Antibody variants against pyrroline-5-carboxylate reductase

The target was pyrroline-5-carboxylate reductase: MKATLSQAISTKLFVSILAGTTLEVLKQVGSVADLITLQCKIQFGKLCEVITGARVIRVMANTPMLVGAGVSVYAGGHNATSEDLTMVGSLLSVVGISEMVPEYLINAAGALAGCGPAFVYIIIEALSDGAVKMGLPRAMATQFSAQTVLGAAKMVLQTGKHPAQLKDEVCSAGGSTITGVHAMECGGVRNALMNAVEAAAIRSAELCPKK

The starting antibody Fv, numbered sequentially along each chain, was: VH: QVQLVQSGAEVKKPGASVKVSCKASGYTYTSYFISWVRQAPGQGLEWMGVIASDGKASYAQKLQGRVTMTTDTSTSTAYMELRSLRSDDTAVYYCARYRNGGLDVWGQGTTVTVSS VL: DIQMTQSPSSLSASVGDRVTITCRASEDILMVLSWYQQKPGKAPKLLIYAANRLQTGVPSRFSGSGSGTDFTLTISSLQPEDFATYYCQQLLPSHTFGQGTKLEIK

The two are predicted to dock like this:
Amino acid sequence: MKATLSQAISTKLFVSILAGTTLEVLKQVGSVADLITLQCKIQFGKLCEVITGARVIRVMANTPMLVGAGVSVYAGGHNATSEDLTMVGSLLSVVGISEMVPEYLINAAGALAGCGPAFVYIIIEALSDGAVKMGLPRAMATQFSAQTVLGAAKMVLQTGKHPAQLKDEVCSAGGSTITGVHAMECGGVRNALMNAVEAAAIRSAELCPKK
Amino acid sequence: QVQLVQSGAEVKKPGASVKVSCKASGYTYTSYFISWVRQAPGQGLEWMGVIASDGKASYAQKLQGRVTMTTDTSTSTAYMELRSLRSDDTAVYYCARYRNGGLDVWGQGTTVTVSS
Amino acid sequence: DIQMTQSPSSLSASVGDRVTITCRASEDILMVLSWYQQKPGKAPKLLIYAANRLQTGVPSRFSGSGSGTDFTLTISSLQPEDFATYYCQQLLPSHTFGQGTKLEIK
């Protein structure tokens, strides 16, 4: 593999990795001898211009890739080839979901993927607190809350069913689940999450230089 | 509903060319690559190449020089043209969407028969 | 090009059996491998990507494992609809396929 990869990528390929992806993670799935990691706040196109003729792929990934459950988005610069992009996409798919996006979407998609884990950690904590309030020991409440979130996410991904359908399938007539869902609606949980994603995306765009 | 719909079956003589179309719908066409794969009667799958929405393509070495892949983003349609046809080019030709390290959506296939 | 060799070329099994199919790469491909199912007269269907990740909508009786050069597709409890030909594919350079494994159900 190293000899084949060296022959296939004898020309340097630059991968700009932001938020939660390190060179050590890429080394664990295989070495790319000329891969150089650049941390950059600048517009993707400016990086390409500074390194004349360089093939650059910008990657935005999240920390759950450390457990093989990450989300990555990537975009190619002016000189990146289809071979470069498929190579990076294939490598990223080993540690989670990877999607190519046009450059103008990388901040919005990256805000969801990069900031989203924090939003979900708050959700796990809130569920755990609710269970503790109702009598569960803290260690059990946290473990069960994390496993419940993991299981729900797996149901959405593996079945392909709309989240609303999966939700309804858990709700019996007049039962405890629909009662809890109503309390969540009264608390505005949908509005809070939509606003969190919007705020994160706006702030991400503010941190970039003008176009 | 994500789908790839290919053009109809073709019968060709040796030395001719064939151009197969693949129309995509139900997803953002410009975000994904289209791969072309063929299968001779009773044989396995053979990768032919891949094309990005910007028109850049990479081809299997065996077919380099005889195959051209193109795309039209205004119609969300990919094309594969195979020139200088031989009888061993008789196969079903598939287009498929490359996503996430796999070919996750496939066209229905286009039968190309090369006979004298 | 990286050669992909599948074993066995064909096999017969009964409903309920655990079935394994192997795929060997001529070079280290890390975990960049996918598995496909093809029924006669139909286009292939993606089952597994990145060696062990289940594609959406694929039954959980299918699983994949392996890294480097040796990979395995497992069907934990064979069903009548699993009669098909199975292909592996590496997706680093040249995206080559294995030659296929035909699974016949007794």
């Amino acid at each position: 593999m190293k000899a084949t990869l060296s022959q296939a990528i004898s020309t340097k390929l630059f991968v700009s990795i932001l938020a939660g992806t390190t060179l050590e993670v890429l080394k664990q799935v295989g070495s790319v001898a000329d891969l150089i990691t650049l941390q950059c706040k600048i517009q993707f196109g400016k990086l390409c211009e500074v390194i004349t003729g360089a093939r650059v792929i910008r990657v935005m990934a999240n920390t759950p890739m450390l457990v093989g459950a990450g989300v990555s988005v990537y975009a190619g610069g002016h000189n990146a080839t289809s071979e470069d992009l498929t190579m990076v996409g294939s490598l990223l798919s080993v540690v989670g979901i990877s999607e190519m996006v046009p450059e103008y979407l990388i901040n919005a998609a990256g805000a969801l993927a990069g900031c989203g884990p924090a939003f979900v950690y708050i959700i796990i904590e809130a569920l755990s607190d609710g269970a503790v309030k109702m009598g569960l020991p803290r260690a059990m409440a946290t473990q069960f809350s994390a496993q419940t979130v993991l299981g729900a996410a797996k149901m959405v991904l593996q079945t392909g069913k709309h989240p609303a359908q999966l939700k309804d399938e858990v709700c019996s007539a007049g039962g405890s689940t629909i009662t809890g869902v109503h309390a969540m609606e009264c608390g505005g949980v949908r509005n809070a999450l939509m606003n969190a994603v919007e705020a994160a995306a706006i702030r991400s765009a503010e941190l970039c230089p003008k176009k | 509903q994500v789908q790839l719909v290919q053009s109809g079956a073709e019968v060709k003589k040796p030395g001719a060319s064939v151009k197969v179309s693949c129309k995509a719908s139900g997803y953002t066409y410009t975000s994904y690559f289209i791969s072309w794969v063929r299968q001779a009667p009773g044989q396995g799958l053979e990768w032919m190449g891949v094309i990005a929405s910007d028109g850049k393509a990479s081809y299997a070495q065996k077919l380099q020089g005889r195959v051209t892949m193109t795309t039209d983003t205004s119609t969300s349609t990919a094309y594969m043209e195979l020139r200088s046809l031989r009888s061993d080019d008789t196969a079903v030709y598939y287009c498929a969407r490359y996503r996430n390290g796999g070919l996750d959506v496939w066209g229905q296939g286009t039968t190309v028969t090369v006979s004298s | 090009d990286i050669q992909m060799t599948q074993s066995p070329s064909s096999l017969s099994a009964s409903v309920g059996d655990r079935v394994t199919i192997t795929c060997r790469a001529s070079e280290d491909i890390l975990m960049v491998l996918s598995w496909y199912q093809q029924k006669p007269g139909k286009a292939p269907k993606l089952l597994i990507y990145a060696a062990n990740r289940l594609q959406t909508g694929v039954p959980s009786r299918f699983s994949g494992s392996g890294s480097g050069t040796d990979f395995t597709l497992t069907i934990s409890s064979l069903q009548p609809e699993d009669f098909a030909t199975y292909y592996c594919q590496q997706l680093l350079p040249s995206h080559t396929f294995g030659q296929g494994t035909k699974l016949e159900i007794k």

Every structure, and every verdict on whether binding rose, fell or held, was computed rather than measured.

1. The first candidate had valine in place of heavy-chain Ala57 and tyrosine in place of light-chain Arg53. It ranked worse than the starting design, which remained the running best. Ala57 had only grazed target Ser82, but Arg53, in CDR-L2, had hydrogen-bonded to the backbone of target Gly68, Ser93 and Val94. Tyrosine cannot reproduce arginine's fan of donors, a plausible cost, though the new complex could not be modelled reliably.

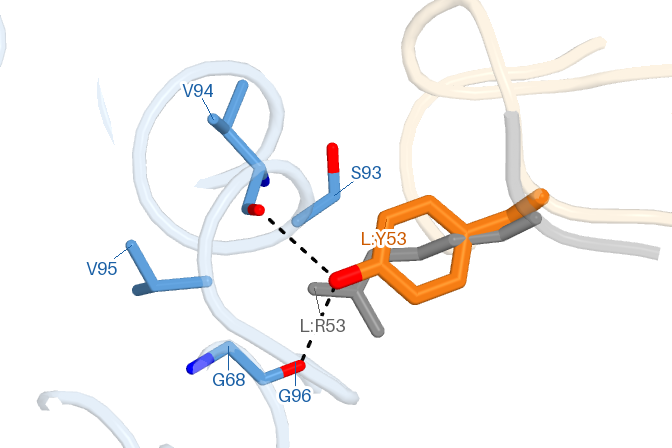
Tyrosine in place of light-chain Arg53 near target Gly68, Ser93 and Val94, with the old side chain gray, the new one orange and target residues blue. These views use one predicted model apiece and draw its polar contacts as dashes; the discussion ignores those that don't recur across predictions.

2. Next came aspartate in place of heavy-chain Ser31 and methionine in place of heavy-chain Tyr98. The pair was predicted to weaken binding and was dropped. Ser31 had brushed target Met100 and Pro102, while Tyr98, in CDR-H3, had rested against target Thr86 and hydrogen-bonded to it and to Ser90. Methionine lacks both ring and hydroxyl, which may have mattered, but no dependable binding geometry emerged.

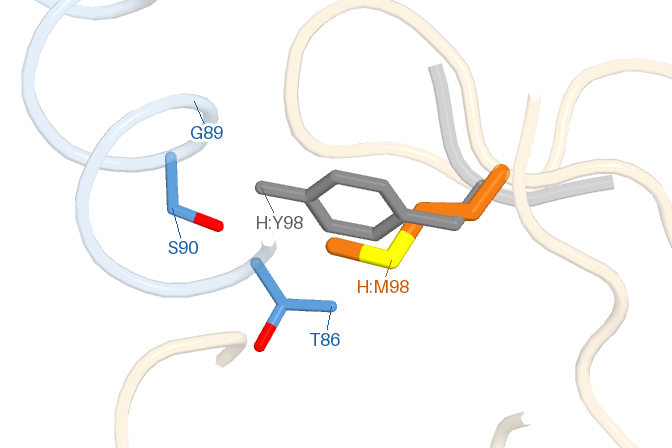
Methionine in place of heavy-chain Tyr98, with target Thr86, Gly89 and Ser90.

3. With arginine in place of light-chain Pro93 and histidine in place of light-chain Ser94, the candidate ranked better and became the running best. Neither original CDR-L3 residue had held a steady contact, and Arg93 made none either. His94, however, hydrogen-bonded to target Glu83, while heavy-chain Ser58 lost its bond to target Ser82. A donor suits a carboxylate, and a nearby positive charge might too, so either replacement could have contributed.

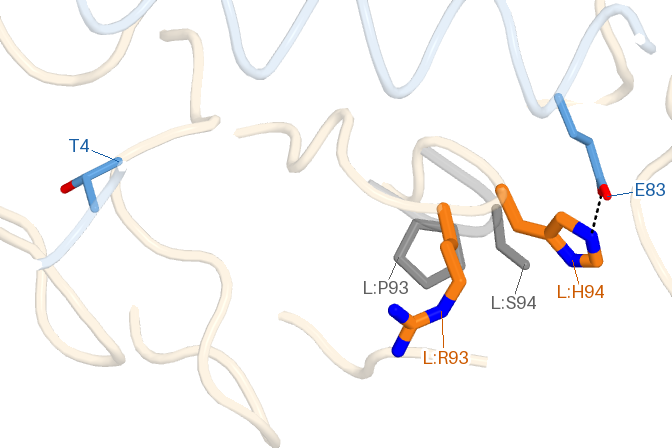
Arginine and histidine in place of light-chain Pro93 and Ser94, with target Thr4 and Glu83.

4. Proline in place of heavy-chain Ala57, with arginine in place of light-chain Leu91, ranked about level and was not kept. Proline skimmed target Ser82 as alanine had. Arg91 gave up leucine's backbone hydrogen bond to target Ser90 and only brushed that helix. Heavy-chain contacts with target Ser82 grew while bonds to target Ala80 and Glu99 disappeared, so gains and losses may have cancelled.

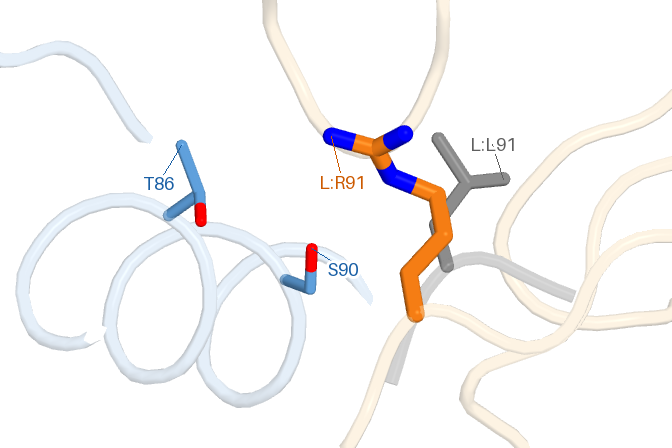
Arginine in place of light-chain Leu91, with target Thr86 and Ser90.

5. This candidate carried glutamine in place of heavy-chain Asn100 and serine in place of light-chain His94. Predicted binding hardly moved, and the running best stood. Gln100 still lay against target Ile97 but traded asparagine's hydrogen bonds to target Ser98 for a backbone bond to target Ser93. Ser94 lost the link to target Glu83, while heavy-chain Ser58 gained bonds to target Ser82 and Glu83, perhaps compensating.

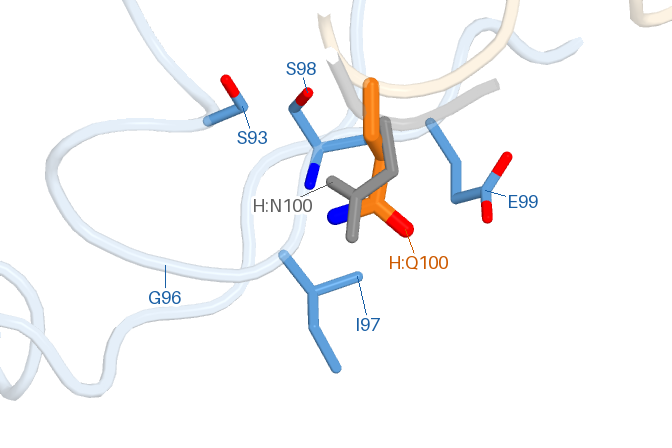
Glutamine in place of heavy-chain Asn100, with target Ser93 and Gly96 through Glu99.

6. Phenylalanine in place of light-chain Leu30 left the ranking essentially unchanged and was set aside. Both side chains made only glancing contact with target Leu91. Apparently this CDR-L1 position lay too far toward the rim for a ring to add much.

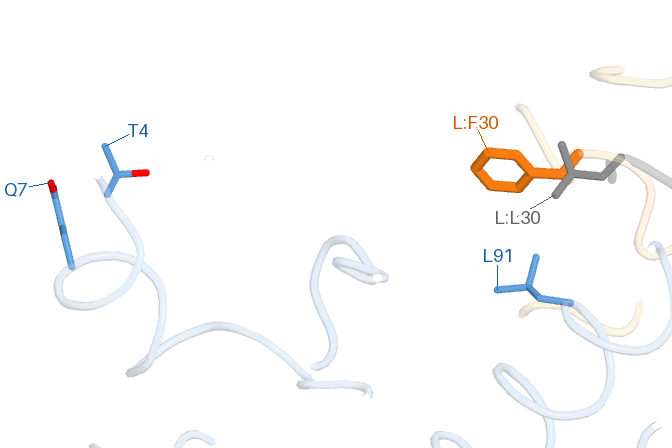
Phenylalanine in place of light-chain Leu30, with target Thr4, Gln7 and Leu91.

7. Isoleucine in place of both heavy-chain Val50 and light-chain Leu30 ranked about the same as the running best, which stayed. Val50 had grazed target Ser82 and Thr86, and Ile50 grazed only Thr86. Ile30 remained at the fringe of target Leu91. Such conservative replacements at light contacts probably changed little.

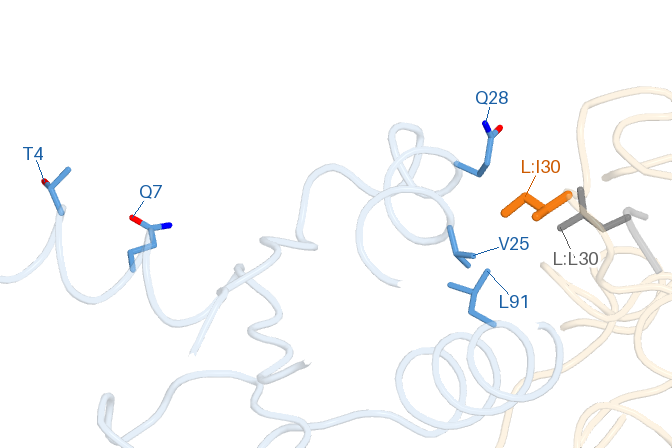
Isoleucine in place of light-chain Leu30, with target residues including Gln7, Val25 and Leu91.

8. Then came leucine in place of heavy-chain Gly101 and histidine in place of light-chain Val32. This candidate ranked far worse and was discarded. Gly101 had sat lightly beside target Ser90 and Ser93, and Val32 had nestled against target Ser90 and Leu91. Both replacements added bulk facing the same helix, so crowding was a reasonable suspect, though the modelled complex was too uncertain to confirm it.

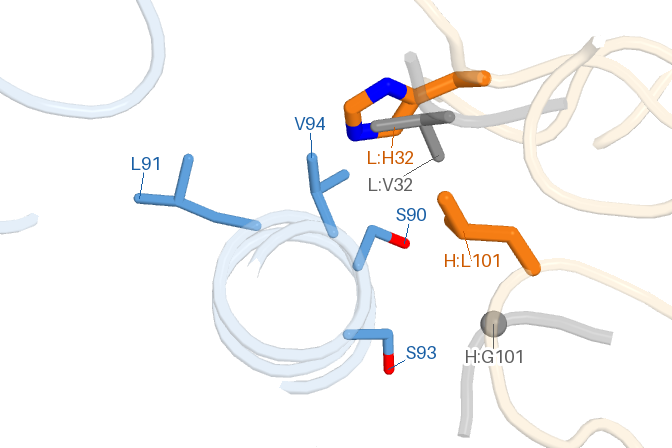
Leucine in place of heavy-chain Gly101 and histidine in place of light-chain Val32, with target Ser90, Leu91, Ser93 and Val94.

9. Tryptophan in place of light-chain Leu91 was predicted to strengthen binding, giving a new running best. The backbone hydrogen bond to target Ser90 went, but the indole settled against target Thr86 and Ser90. Heavy-chain Val50 and Ser58 gained bonds to target Ser82, while heavy-chain Lys56 and light-chain His95 lost contacts. This lone replacement earned the credit, probably because a broad ring covered these small helical residues better than leucine or arginine had.

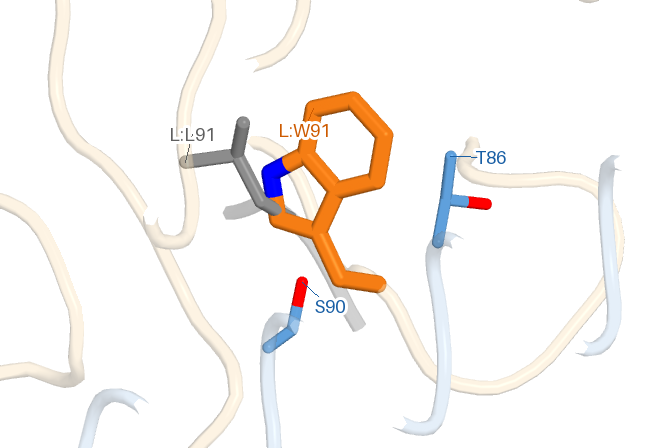
Tryptophan in place of light-chain Leu91, with target Thr86 and Ser90.

10. The next candidate combined tryptophan in place of heavy-chain Tyr98 with lysine in place of light-chain Arg53. It ranked far worse, and neither was retained. Trp98 kept the contact with target Thr86 and a hydrogen bond to Ser90, but lost tyrosine's bonds to their backbone. Lys53 merely brushed target Val94, without arginine's backbone bonds, and heavy-chain Asn100 lost a bond to target Ser98. Preserving aromatic character and charge seemed insufficient without the original donor geometry.

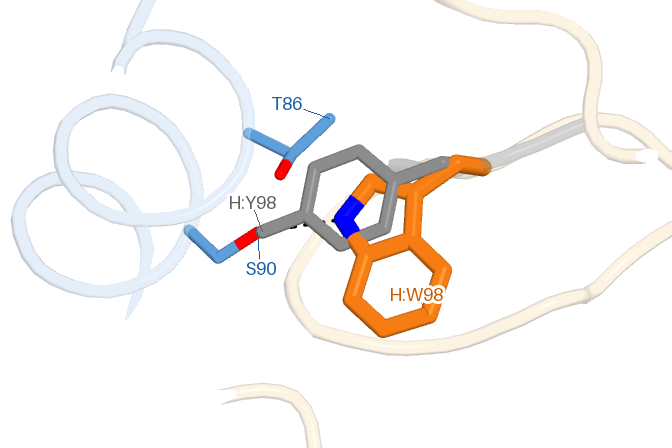
Tryptophan in place of heavy-chain Tyr98 near target Thr86 and Ser90, with the old binder overlaid on the new pose.

11. Isoleucine in place of heavy-chain Phe33, together with glutamine in place of heavy-chain Asn100, ranked better and took over as the running best. Ile33, in CDR-H1, let go of target Ser82 but kept target Leu85, Thr86 and Met100, a largely nonpolar patch suited to a branched hydrocarbon. Gln100 exchanged bonds to target Ser98 for one to the backbone of target Gly96 and lay against Ile97. Neither replacement was tested alone, so the gain belonged to the pair.

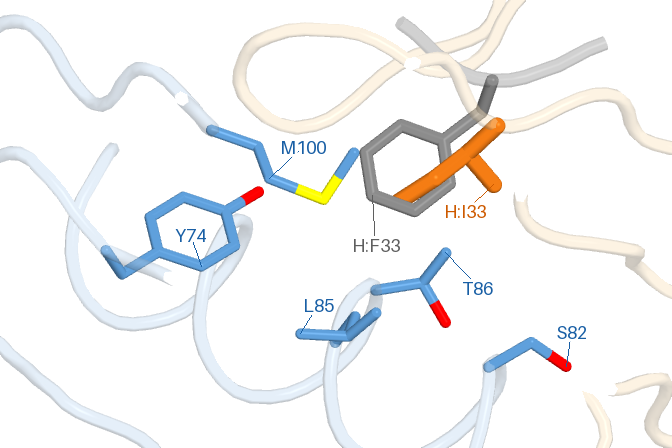
Isoleucine in place of heavy-chain Phe33, with target Tyr74, Ser82, Leu85, Thr86 and Met100.

12. Phenylalanine in place of light-chain Leu30 returned, now with arginine in place of light-chain Asn52. The ranking held level, and neither was adopted. Leucine had skimmed target Ser31 and Leu91, whereas the ring now leaned on target Val94. Position 52 had no steady partner before or after. The added nonpolar contact brought no evident benefit.

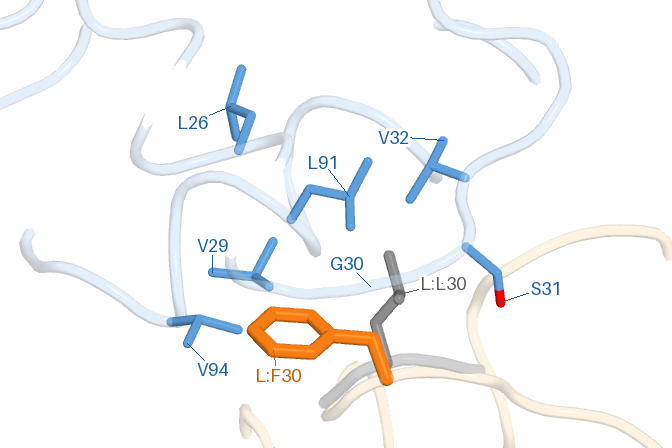
Phenylalanine in place of light-chain Leu30, with target residues including Ser31, Leu91 and Val94.

13. Isoleucine in place of both heavy-chain Ser31 and light-chain Met31 was predicted to weaken binding, so the running best stayed. The heavy-chain isoleucine pressed more closely on target Met100 and Pro102 than serine had, and the light-chain one kept methionine's contact with target Val94. Elsewhere, heavy-chain Val50 and Ser58 lost their hydrogen bonds to target Ser82. That loss may have outweighed new bonds to target Ala80 and Glu83.

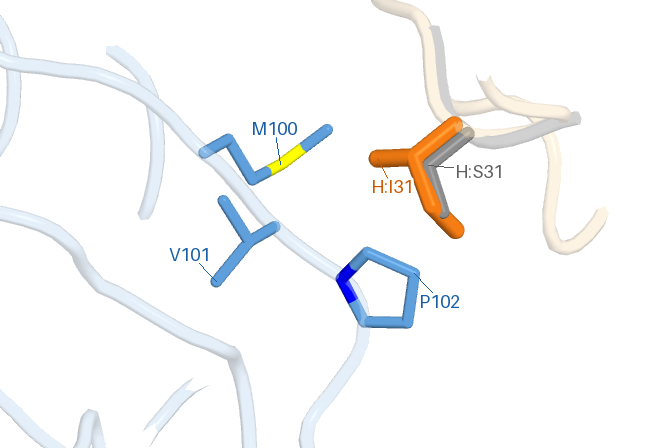
Isoleucine in place of heavy-chain Ser31, with target Met100, Val101 and Pro102.

14. Tried alone, arginine in place of light-chain Asn52 ranked about the same and was not carried forward. Neither side chain engaged the target steadily, suggesting that a charge here had nothing to pair with.

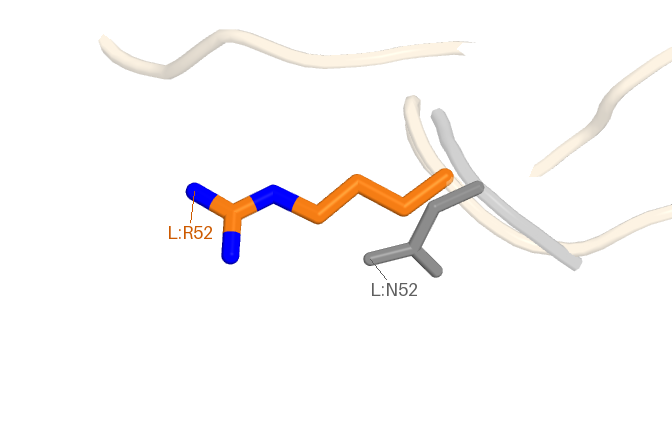
Arginine in place of light-chain Asn52, with no target residue near enough to draw.

15. A candidate with glycine in place of heavy-chain Tyr32 and aspartate in place of light-chain Arg93 ranked worse and was dropped. Glycine removed a slight contact with target Met100. Arg93 had by now been grazing target Glu83, and aspartate put a like charge beside that carboxylate. Repulsion or a looser CDR-H1 could have explained the decline, which came despite light-chain His94 gaining a bond to target Glu83.

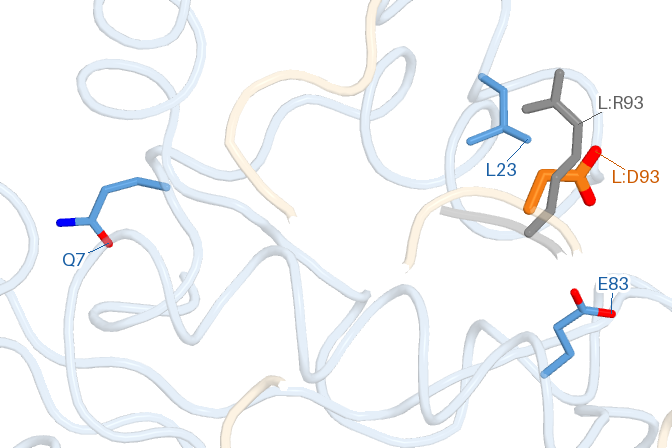
Aspartate in place of light-chain Arg93, with target Gln7, Leu23 and Glu83.

16. Tryptophan in place of heavy-chain Tyr98, this time alone, was predicted to weaken binding and was not kept. The larger ring lay against target Tyr74, Thr86 and Gly89 but lost tyrosine's hydrogen bonds to target Thr86 and Ser90. Extra surface apparently could not make up for them. The steeper fall in candidate 10 hinted that lysine had carried its own cost, although the backgrounds differed.

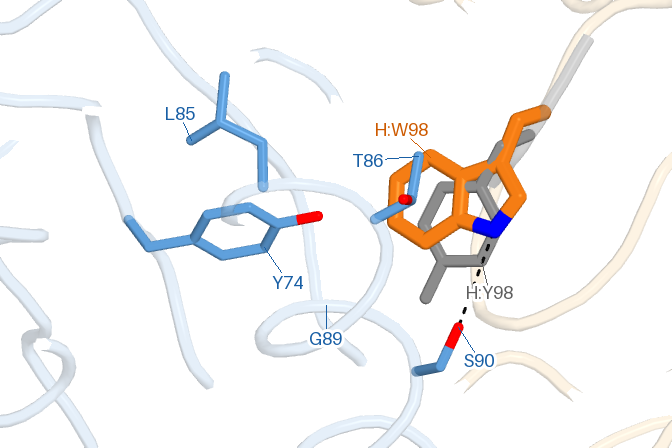
Tryptophan in place of heavy-chain Tyr98, with target Tyr74, Leu85, Thr86, Gly89 and Ser90.

The best design overall was candidate 11, with heavy-chain Ile33 and Gln100 and light-chain Trp91, Arg93 and His94. It ranked far better than the start, and its interface was predicted with confidence. Its sequence was: VH: QVQLVQSGAEVKKPGASVKVSCKASGYTYTSYIISWVRQAPGQGLEWMGVIASDGKASYAQKLQGRVTMTTDTSTSTAYMELRSLRSDDTAVYYCARYRQGGLDVWGQGTTVTVSS VL: DIQMTQSPSSLSASVGDRVTITCRASEDILMVLSWYQQKPGKAPKLLIYAANRLQTGVPSRFSGSGSGTDFTLTISSLQPEDFATYYCQQWLRHHTFGQGTKLEIK

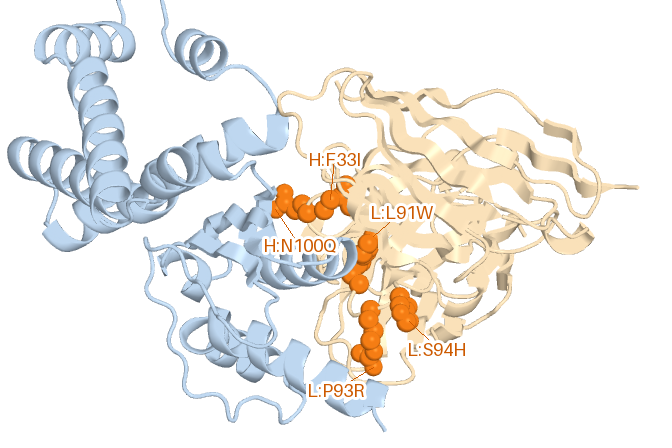
The whole final complex, with the target pale blue, the binder pale orange and side chains differing from the start as orange spheres.

The predictions favored a binder that gripped the target's helical stretch from Ser82 to Val94 and the strand that follows. Around target Thr86 and Ser90, they favored a hydrogen-bonding tyrosine at heavy-chain 98 and a broad tryptophan ring at light-chain 91. The better designs kept arginine at light-chain 53 for its bonds to the target backbone, and heavy-chain Arg99, never varied, formed a salt bridge with target Glu99. The best also placed a branched nonpolar side chain at heavy-chain 33 against target Leu85 and Met100, an amide at heavy-chain 100 along the strand, and hydrogen-bonding partners from heavy-chain Val50 and Ser58 and light-chain His94 around target Ser82 and Glu83.

The clearest thing to avoid was trading heavy-chain Tyr98's hydrogen bonds for bulk. Paired replacements also argued, less directly, against replacing light-chain Arg53, enlarging heavy-chain Gly101 or light-chain Val32, and putting an acid beside target Glu83. The replacements tried at light-chain 30 and 52 offered no predicted gain.